Biochemist: The target is the tRNA threonylcarbamoyladenosine biosynthesis protein TsaE: MTMQWRLADEDRQVALGEALGRALAGQGSVYLEGELGAGKTTLTRGILRAHGHQGAVKSPTYTLVEPYELGEVRVHHFDLYRLGDPEELEFIGGRDLLGEAALCVIEWPERGRGWLPEPDVRVQLYLDEPGRVAVLHAGTDHGRRVLECLAAGMPAQDDHPASRHDGRGKDMAGKDEQDS

The starting design is a 67-residue minibinder: MLSEGEIDRKRELLIRALERIYDRLEKIAFRVRYTKDPLSPKNRKIIIRNLEIVMKQLEKLIEFIKQ

The two are predicted to dock like this:
């Protein structure tokens, strides 16, 4: 199951994150793939906002994981950019963190290949100047239900000619949304 | 039984794991130093959760070394 959204600016990226966060409802795993500056942390900010987080969101490149205790919901935000060896995930208790009744959001999951399980939802973010394209894949039955819920709340956007015409501009918020 | 290359890999894993623990402890210390009330109910939860992660990291390192 695959769905796609065209995101004209940062506000749209946060809005997709919020809708995805509501659909996840405090449980599941989301892998965020994309180049530096593609909007992974911006999407994560939306997911956290859906669970009541009001503060800044910075990617945990040095500690690899940032825990959030949001009422009855736990969120574990991972950034694996600086991961040298997937076995390092064992040393941070990654199996426990992924196995808890929690929501896990993982940036740069490809750095953990060979150790990480399949996610409920995989998100691929692409530059499509002046905006972004988010391609979401369900990896599990839970992921399929999440995507169905997301689409009911935020229908997929038309990715046709207006977006193509504007695709070469840089009218998005700056390139360094992923300042990790 | 380990090869020279595997010994070097294990050394790097241990060093990186220790560095991650140091970074998390430093993050906790920074929160304590620069938060107006570090022992408020909200900050207690945050600090305790991060300390629990450090405890798990130490536990995993000990297990690894015992092998």
């Amino acid at each position: 199951m695959t769905m796609q959204w065209r995101l004209a600016d940062e506000d749209r990226q946060v809005a997709l994150g919020e809708a995805l966060g509501r659909a996840l409802a405090g449980q599941g795993s989301v892998y965020l793939e994309g180049e530096l500056g593609a909007g992974k942390t911006t999407l994560t900010r939306g997911i956290l906002r859906a669970h009541g987080h009001q503060g800044a969101v910075k990617s945990p490149t040095y500690t690899l994981v940032e825990p959030y205790e949001l009422g009855e919901v736990r969120v574990h935000h991972f950034d694996l950019y600086r991961l040298g060896d997937p076995e390092e995930l064992e040393f941070i208790g990654g199996r426990d963190l992924l196995g808890e009744a929690a929501l896990c959001v993982i940036e740069w999951p490809e750095r953990g290949r060979g150790w990480l399980p399949e996610p409920d939802v995989r998100v691929q973010l692409y530059l499509d100047e002046p905006g972004r394209v988010a391609v979401l894949h369900a990896g599990t039955d839970h992921g399929r239900r999440v995507l169905e819920c997301l689409a009911a709340g935020m229908p997929a956007q038309d990715d046709h000619p207006a977006s193509r015409h504007d695709g070469r501009g840089k009218d998005m918020a700056g390139k360094d949304e992923q300042d990790s | 039984m380990l090869s020279e290359g595997e010994i070097d890999r294990k050394r790097e894993l241990l060093i990186r794991a220790l560095e991650r623990i140091y970074d998390r402890l430093e993050k906790i210390a920074f929160r304590v130093r620069y938060t107006k009330d570090p022992l408020s109910p909200k900050n207690r939860k945050i600090i305790i959760r991060n300390l629990e992660i450090v405890m798990k990291q130490l536990e995993k390192l000990i297990e690894f070394i015992k092998q």

Where do they meet?

Structural biologist: Two binder helices cover a largely acidic site. The target offers E66, E69, D85, E87, E88, D96 and E100 for salt bridges, and L64, P67, F91 and I92 for nonpolar packing. Every structure and binding outcome here is computed, and none is measured.

Biochemist: Binder K27, in helix 1, pairs with target E66, and K60, in helix 2, rests on target F91. Briefly: K27Y with K60Y, and binding?

Structural biologist: Impairs it severely, by prediction. The mutant has no reliable placement, so there are no contacts to interpret. Losing two positive charges at an acidic site may be responsible.

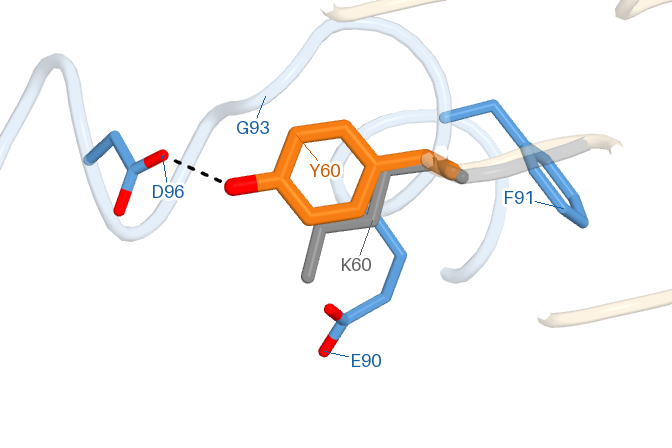
K60Y near target E90, F91, G93 and D96, with the old side chain gray, the new orange and target residues blue. These views use one predicted model apiece and draw its polar contacts as dashes; the text counts only contacts that most of the models share.

Biochemist: Binder R20 hydrogen-bonds to the target backbone at Y62 and R82, touches L64 and pairs with E88. Is R20F with K27Y a weaker or stronger partner?

Structural biologist: Far weaker, the prediction suggests, again without a dependable pose. Phenylalanine cannot replace arginine's polar bonds, although K27Y, shared by both mutants, is also suspect.

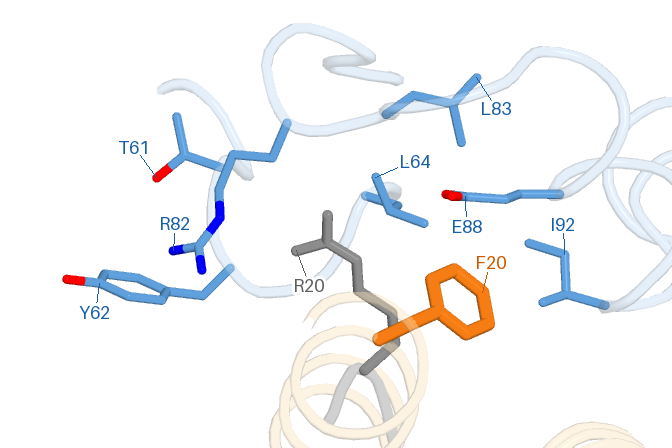
R20F among target Y62, L64, R82 and E88.

Biochemist: Binder K56, in helix 2, forms a salt bridge with target D96. Does K56L weaken or strengthen binding?

Structural biologist: Strengthens, as modelled. Leucine lies against target G93, D96 and L97, while binder K60 takes over the D96 bridge and R20 reaches target I92. The design probably gains packing without sacrificing the charge pair. This becomes the current lead.

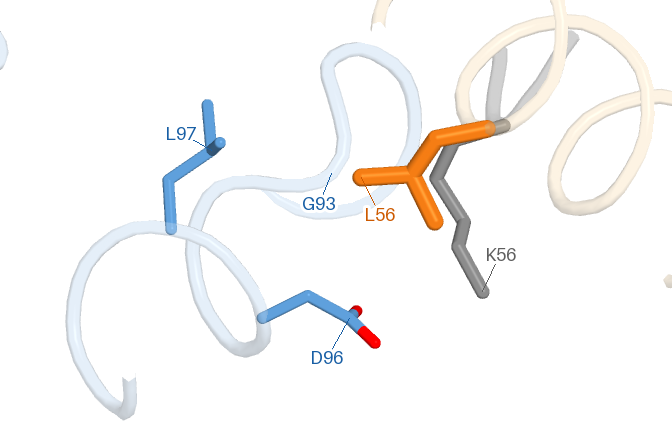
K56L beside target G93, D96 and L97.

Biochemist: Its neighbor Q57 touches target I92. Give me a call on Q57L: keep, cut, or indifferent?

Structural biologist: Cut; predicted binding worsens sharply, and no convincing complex emerges. The glutamine's polar amide may matter here, but that is a guess.

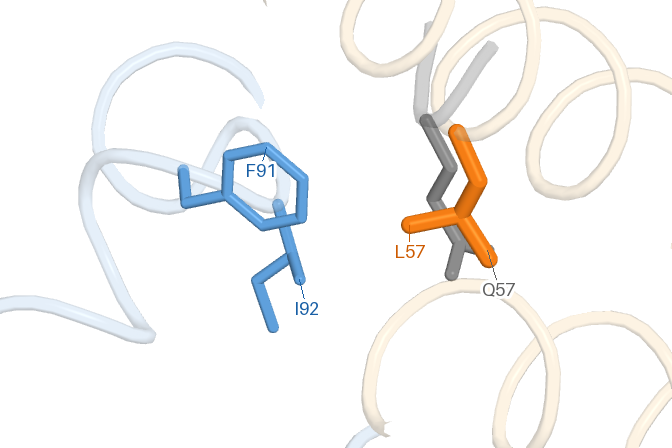
Q57L beside target F91 and I92.

Biochemist: Binder R9, early in helix 1, bridges target D85 and E87. What would you expect from R9V?

Structural biologist: Expect weaker binding, likely. Valine makes no lasting contact, and binder L13 loses target D85. A short, neutral side chain presumably cannot engage those acids.

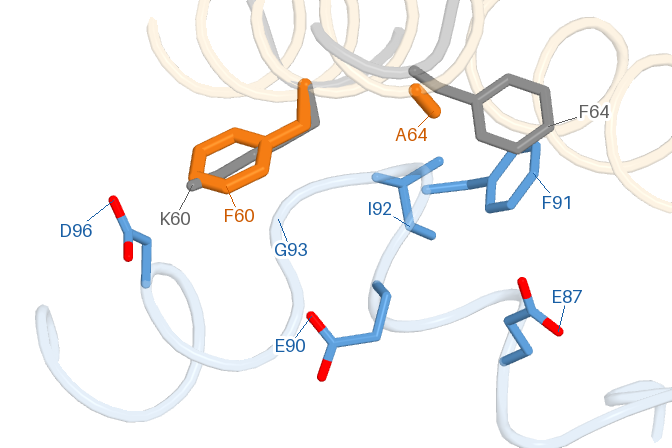
K60F and F64A, the mutations discussed next, near target F91, I92, G93 and D96.

Biochemist: Taking a step back to the mutant that comes just before R9V: binder K60 and F64 both touch target F91, and K60 also bridges D96. Briefly: K60F with F64A, and binding?

Structural biologist: Impairs it, by prediction. F60 lies against target I92, G93 and D96, and A64 still touches F91, but binder A17 loses that ring as L14 gains it. The lost salt bridge or the smaller side chain at 64 could be responsible. Neither this mutant nor R9V is carried forward.

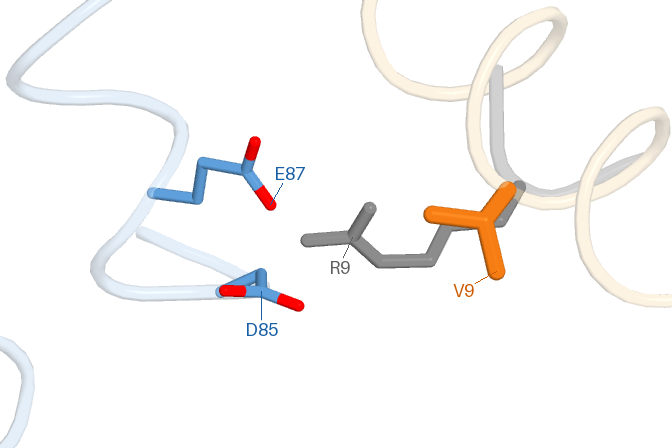
R9V near target D85 and E87.

Biochemist: So binder R9 still bridges target D85 and E87, while I53, in helix 2, sits on target P67. Is R9K with I53L a weaker or stronger partner?

Structural biologist: Stronger, it appears from the model. K9 keeps both bridges and L53 keeps P67. Binder R16 gains a hydrogen bond to the target's R82 backbone, and K60 reaches target E90. Subtle repacking may explain it, though neither mutation can be credited alone. Both join the current lead.

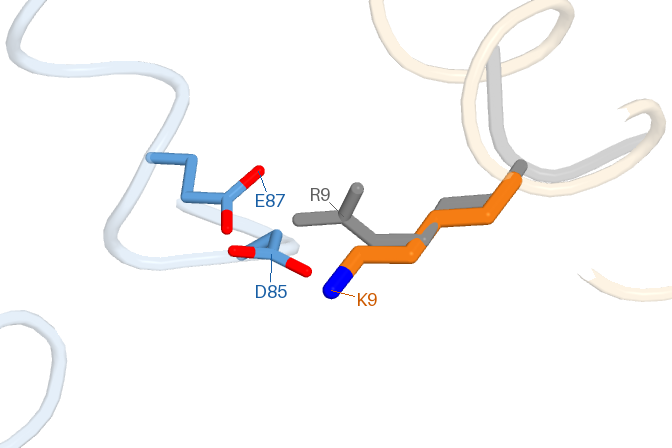
R9K near target D85 and E87.

Biochemist: Binder Y22, in helix 1, has no lasting target contact. Does Y22S weaken or strengthen binding?

Structural biologist: Weakens, as computed. Serine makes no contact either, but binder R24 loses its hydrogen bond to the target's T63 backbone. The effect seems indirect, perhaps because serine supports a helix poorly.

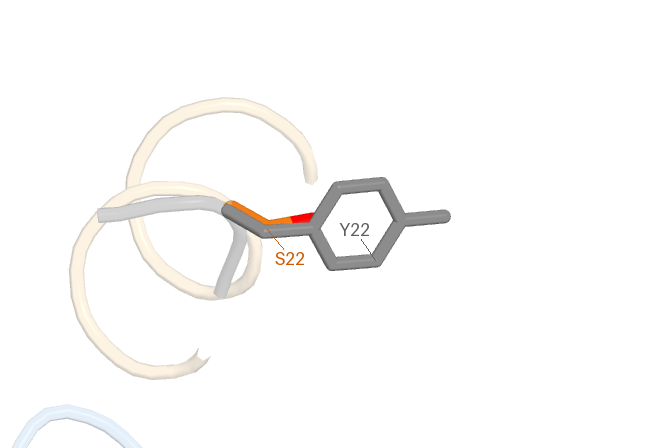
Y22S, with no target residue close enough to show.

Biochemist: Binder Y34, later in that helix, also lacks a target partner. Y34K: keep, cut, or indifferent?

Structural biologist: Indifferent; predicted binding is about flat, probably because lysine finds no partner either. The current lead retains Y34.

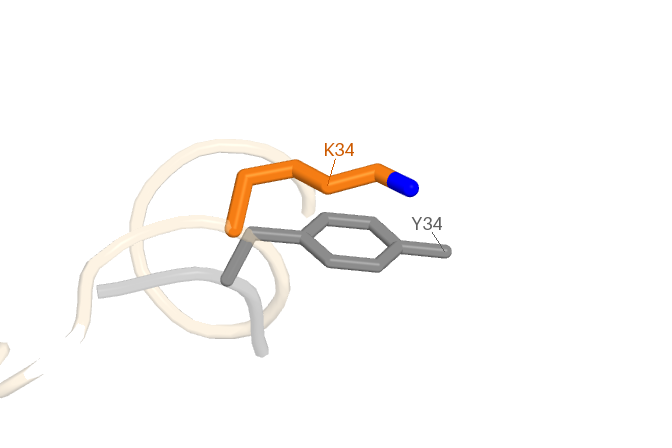
Y34K, with no target residue close enough to show.

Biochemist: Binder R20 holds the target's Y62 and R82 backbone, L64, I92 and E88, and K27 pairs with target E66. What would you expect from R20W with K27R?

Structural biologist: Expect much weaker binding. R27 preserves its bridge. W20 presses against target L64, E88, F91 and I92 but makes none of arginine's polar bonds, and binder K9 and L13 both lose target D85. I suspect the tryptophan, though this mutant doesn't isolate it.

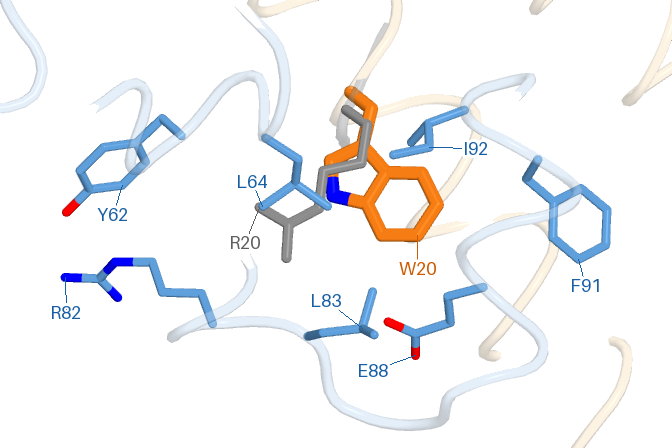
R20W among target Y62, L64, R82, E88, F91 and I92.

Biochemist: Binder D23 only grazes target Y62 and T63, and L61, in helix 2, touches target F91. Briefly: D23I with L61V, and binding?

Structural biologist: Improves it, by prediction. I23 settles on target T63 and V61 retains F91. Binder R24 gains a bridge to target E66 and L53 reaches target L97, although R20 and R24 each lose a backbone hydrogen bond. Trading an acid for nonpolar packing plausibly suits this acidic site, but either mutation could contribute. Both enter the current lead.

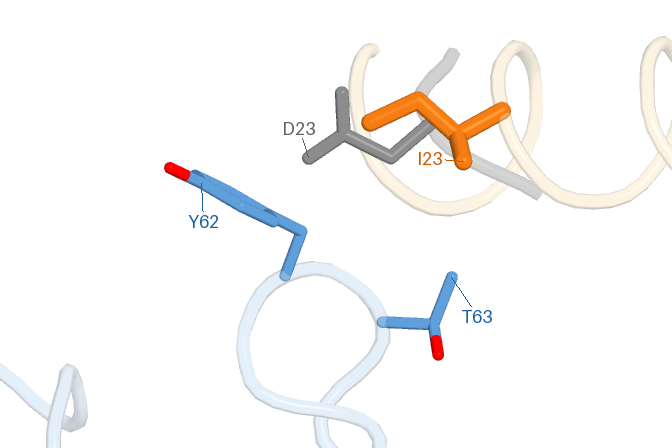
D23I beside target Y62 and T63.

Biochemist: Binder F64 rests on target F91, while the terminal Q67 has no stable contact. Is F64Y with Q67E a weaker or stronger partner?

Structural biologist: Apparently neither, in the model. Tyrosine offers F91 a similar ring and E67 stays unengaged, which probably explains it. Neither is kept.

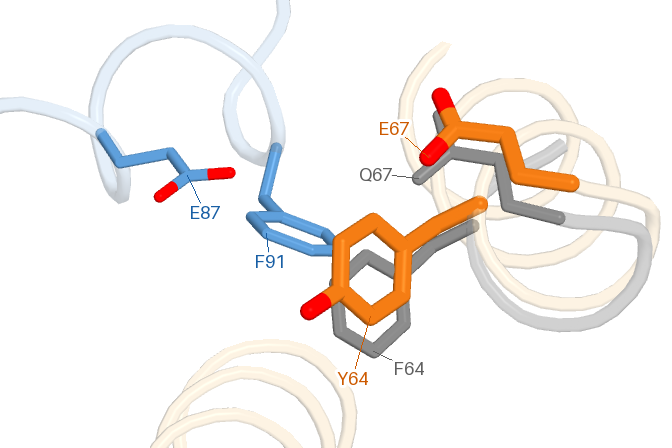
F64Y and Q67E, with target E87 and F91.

Biochemist: Binder A17, in helix 1, touches target F91. K60 now contacts target E90, F91 and G93 and bridges D96. Does A17F with K60H weaken or strengthen binding?

Structural biologist: Weakens greatly, as modelled. Both new residues touch F91, but binder V61 loses it, and H60 offers D96 a hydrogen bond in place of the salt bridge. Crowding and lost charge may both count.

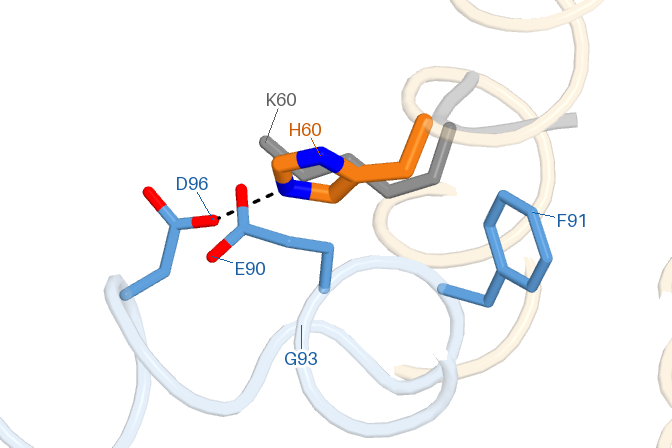
K60H near target E90, F91, G93 and D96.

Biochemist: Take that alanine against target F91 by itself. Your call on A17L?

Structural biologist: Cut; predicted binding falls steeply. Leucine touches F91, but binder V61, K9 and R20 lose target F91, D85 and T63, respectively. The added bulk seems to shift the binder's seating.

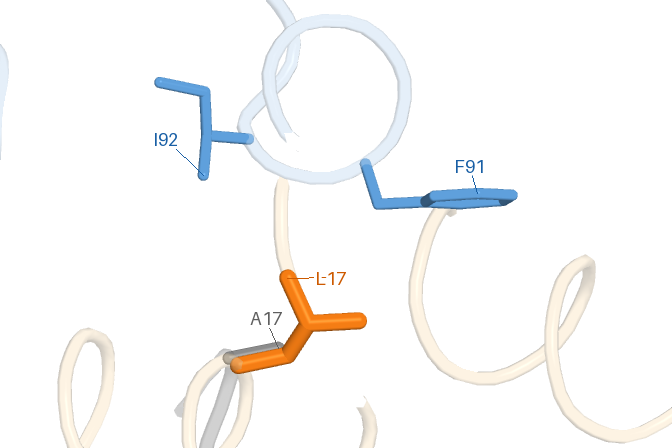
A17L beside target F91 and I92.

Biochemist: Binder R16 pairs with target E88. Binder R49 bridges target E69 and E100, hydrogen-bonds to H76, and touches P67 and the like-charged R74. What would you expect from R16E with R49W?

Structural biologist: Expect far weaker binding. E16 disengages, plausibly repelled by E88. W49 spreads over target P67, Y68, E69, R74 and H76 without the salt bridges. Either loss of charge pairing could dominate.

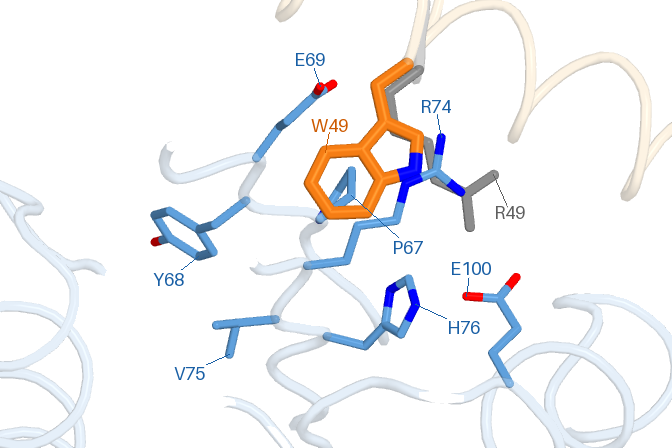
R49W among target P67, E69, R74, H76 and E100.

Biochemist: Binder V61 sits against target F91. Briefly: V61R and binding?

Structural biologist: Impairs it heavily, by prediction. Arginine still touches F91, so the contacts don't explain it. Partly burying a charge may be the cost.

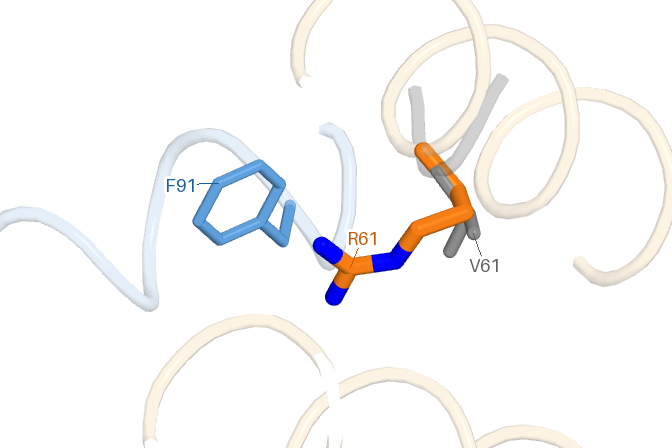
V61R beside target F91.

Biochemist: Back to binder A17, on target F91. Is the A17M mutant a weaker or stronger partner?

Structural biologist: Much weaker, the prediction suggests. Methionine touches F91, but binder V61 loses it and L13 gains target E88, as with both other large replacements. Even a flexible side chain seems too big.

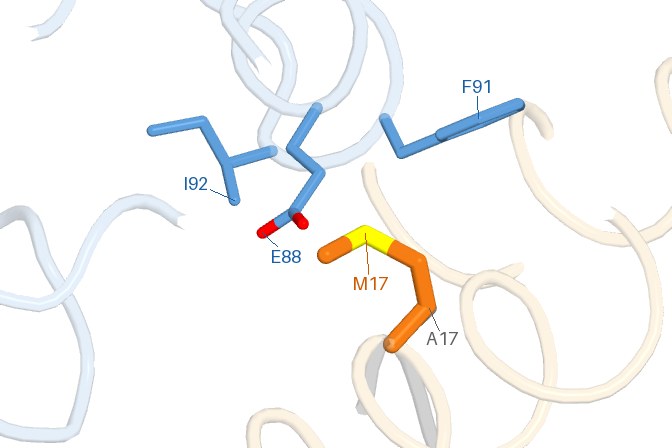
A17M near target E88, F91 and I92.

Biochemist: Which design comes out best?

Structural biologist: The current lead, carrying R9K, D23I, I53L, K56L and L61V, is predicted to bind far better than the start: MLSEGEIDKKRELLIRALERIYIRLEKIAFRVRYTKDPLSPKNRKIIIRNLELVMLQLEKVIEFIKQ

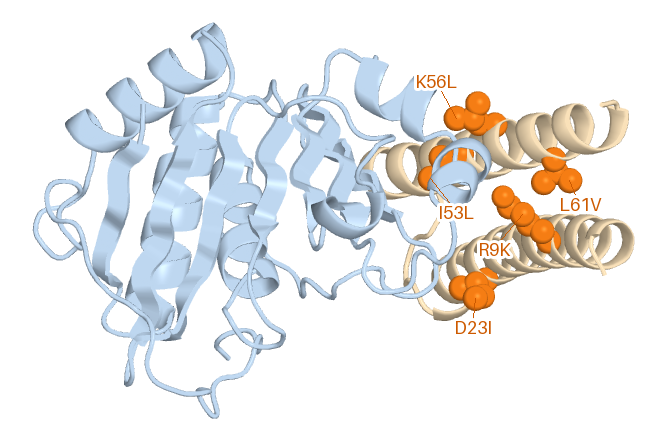
The final complex, with the target pale blue, the binder pale orange and changed side chains as orange spheres.

Biochemist: What does this target want from a binder?

Structural biologist: The predictions favor close nonpolar packing bordered by positive charge. Binder L13, A17, V61 and F64 surround target F91, with 17 small, 61 nonpolar, and either phenylalanine or tyrosine at 64. Binder I23, L53 and L56 extend the packing to target T63, P67, L97 and G93, while Q57 hydrogen-bonds to the target's I92 backbone. Lysine or arginine at binder positions 9, 16, 20, 24, 27, 49 and 60 meets the target's acids.

They disfavor bulk at 17, valine at 9, serine at 22, leucine at 57 and arginine at 61. Replacing the basic residues with aromatic or acidic ones also looks costly, though that evidence comes only from paired mutations.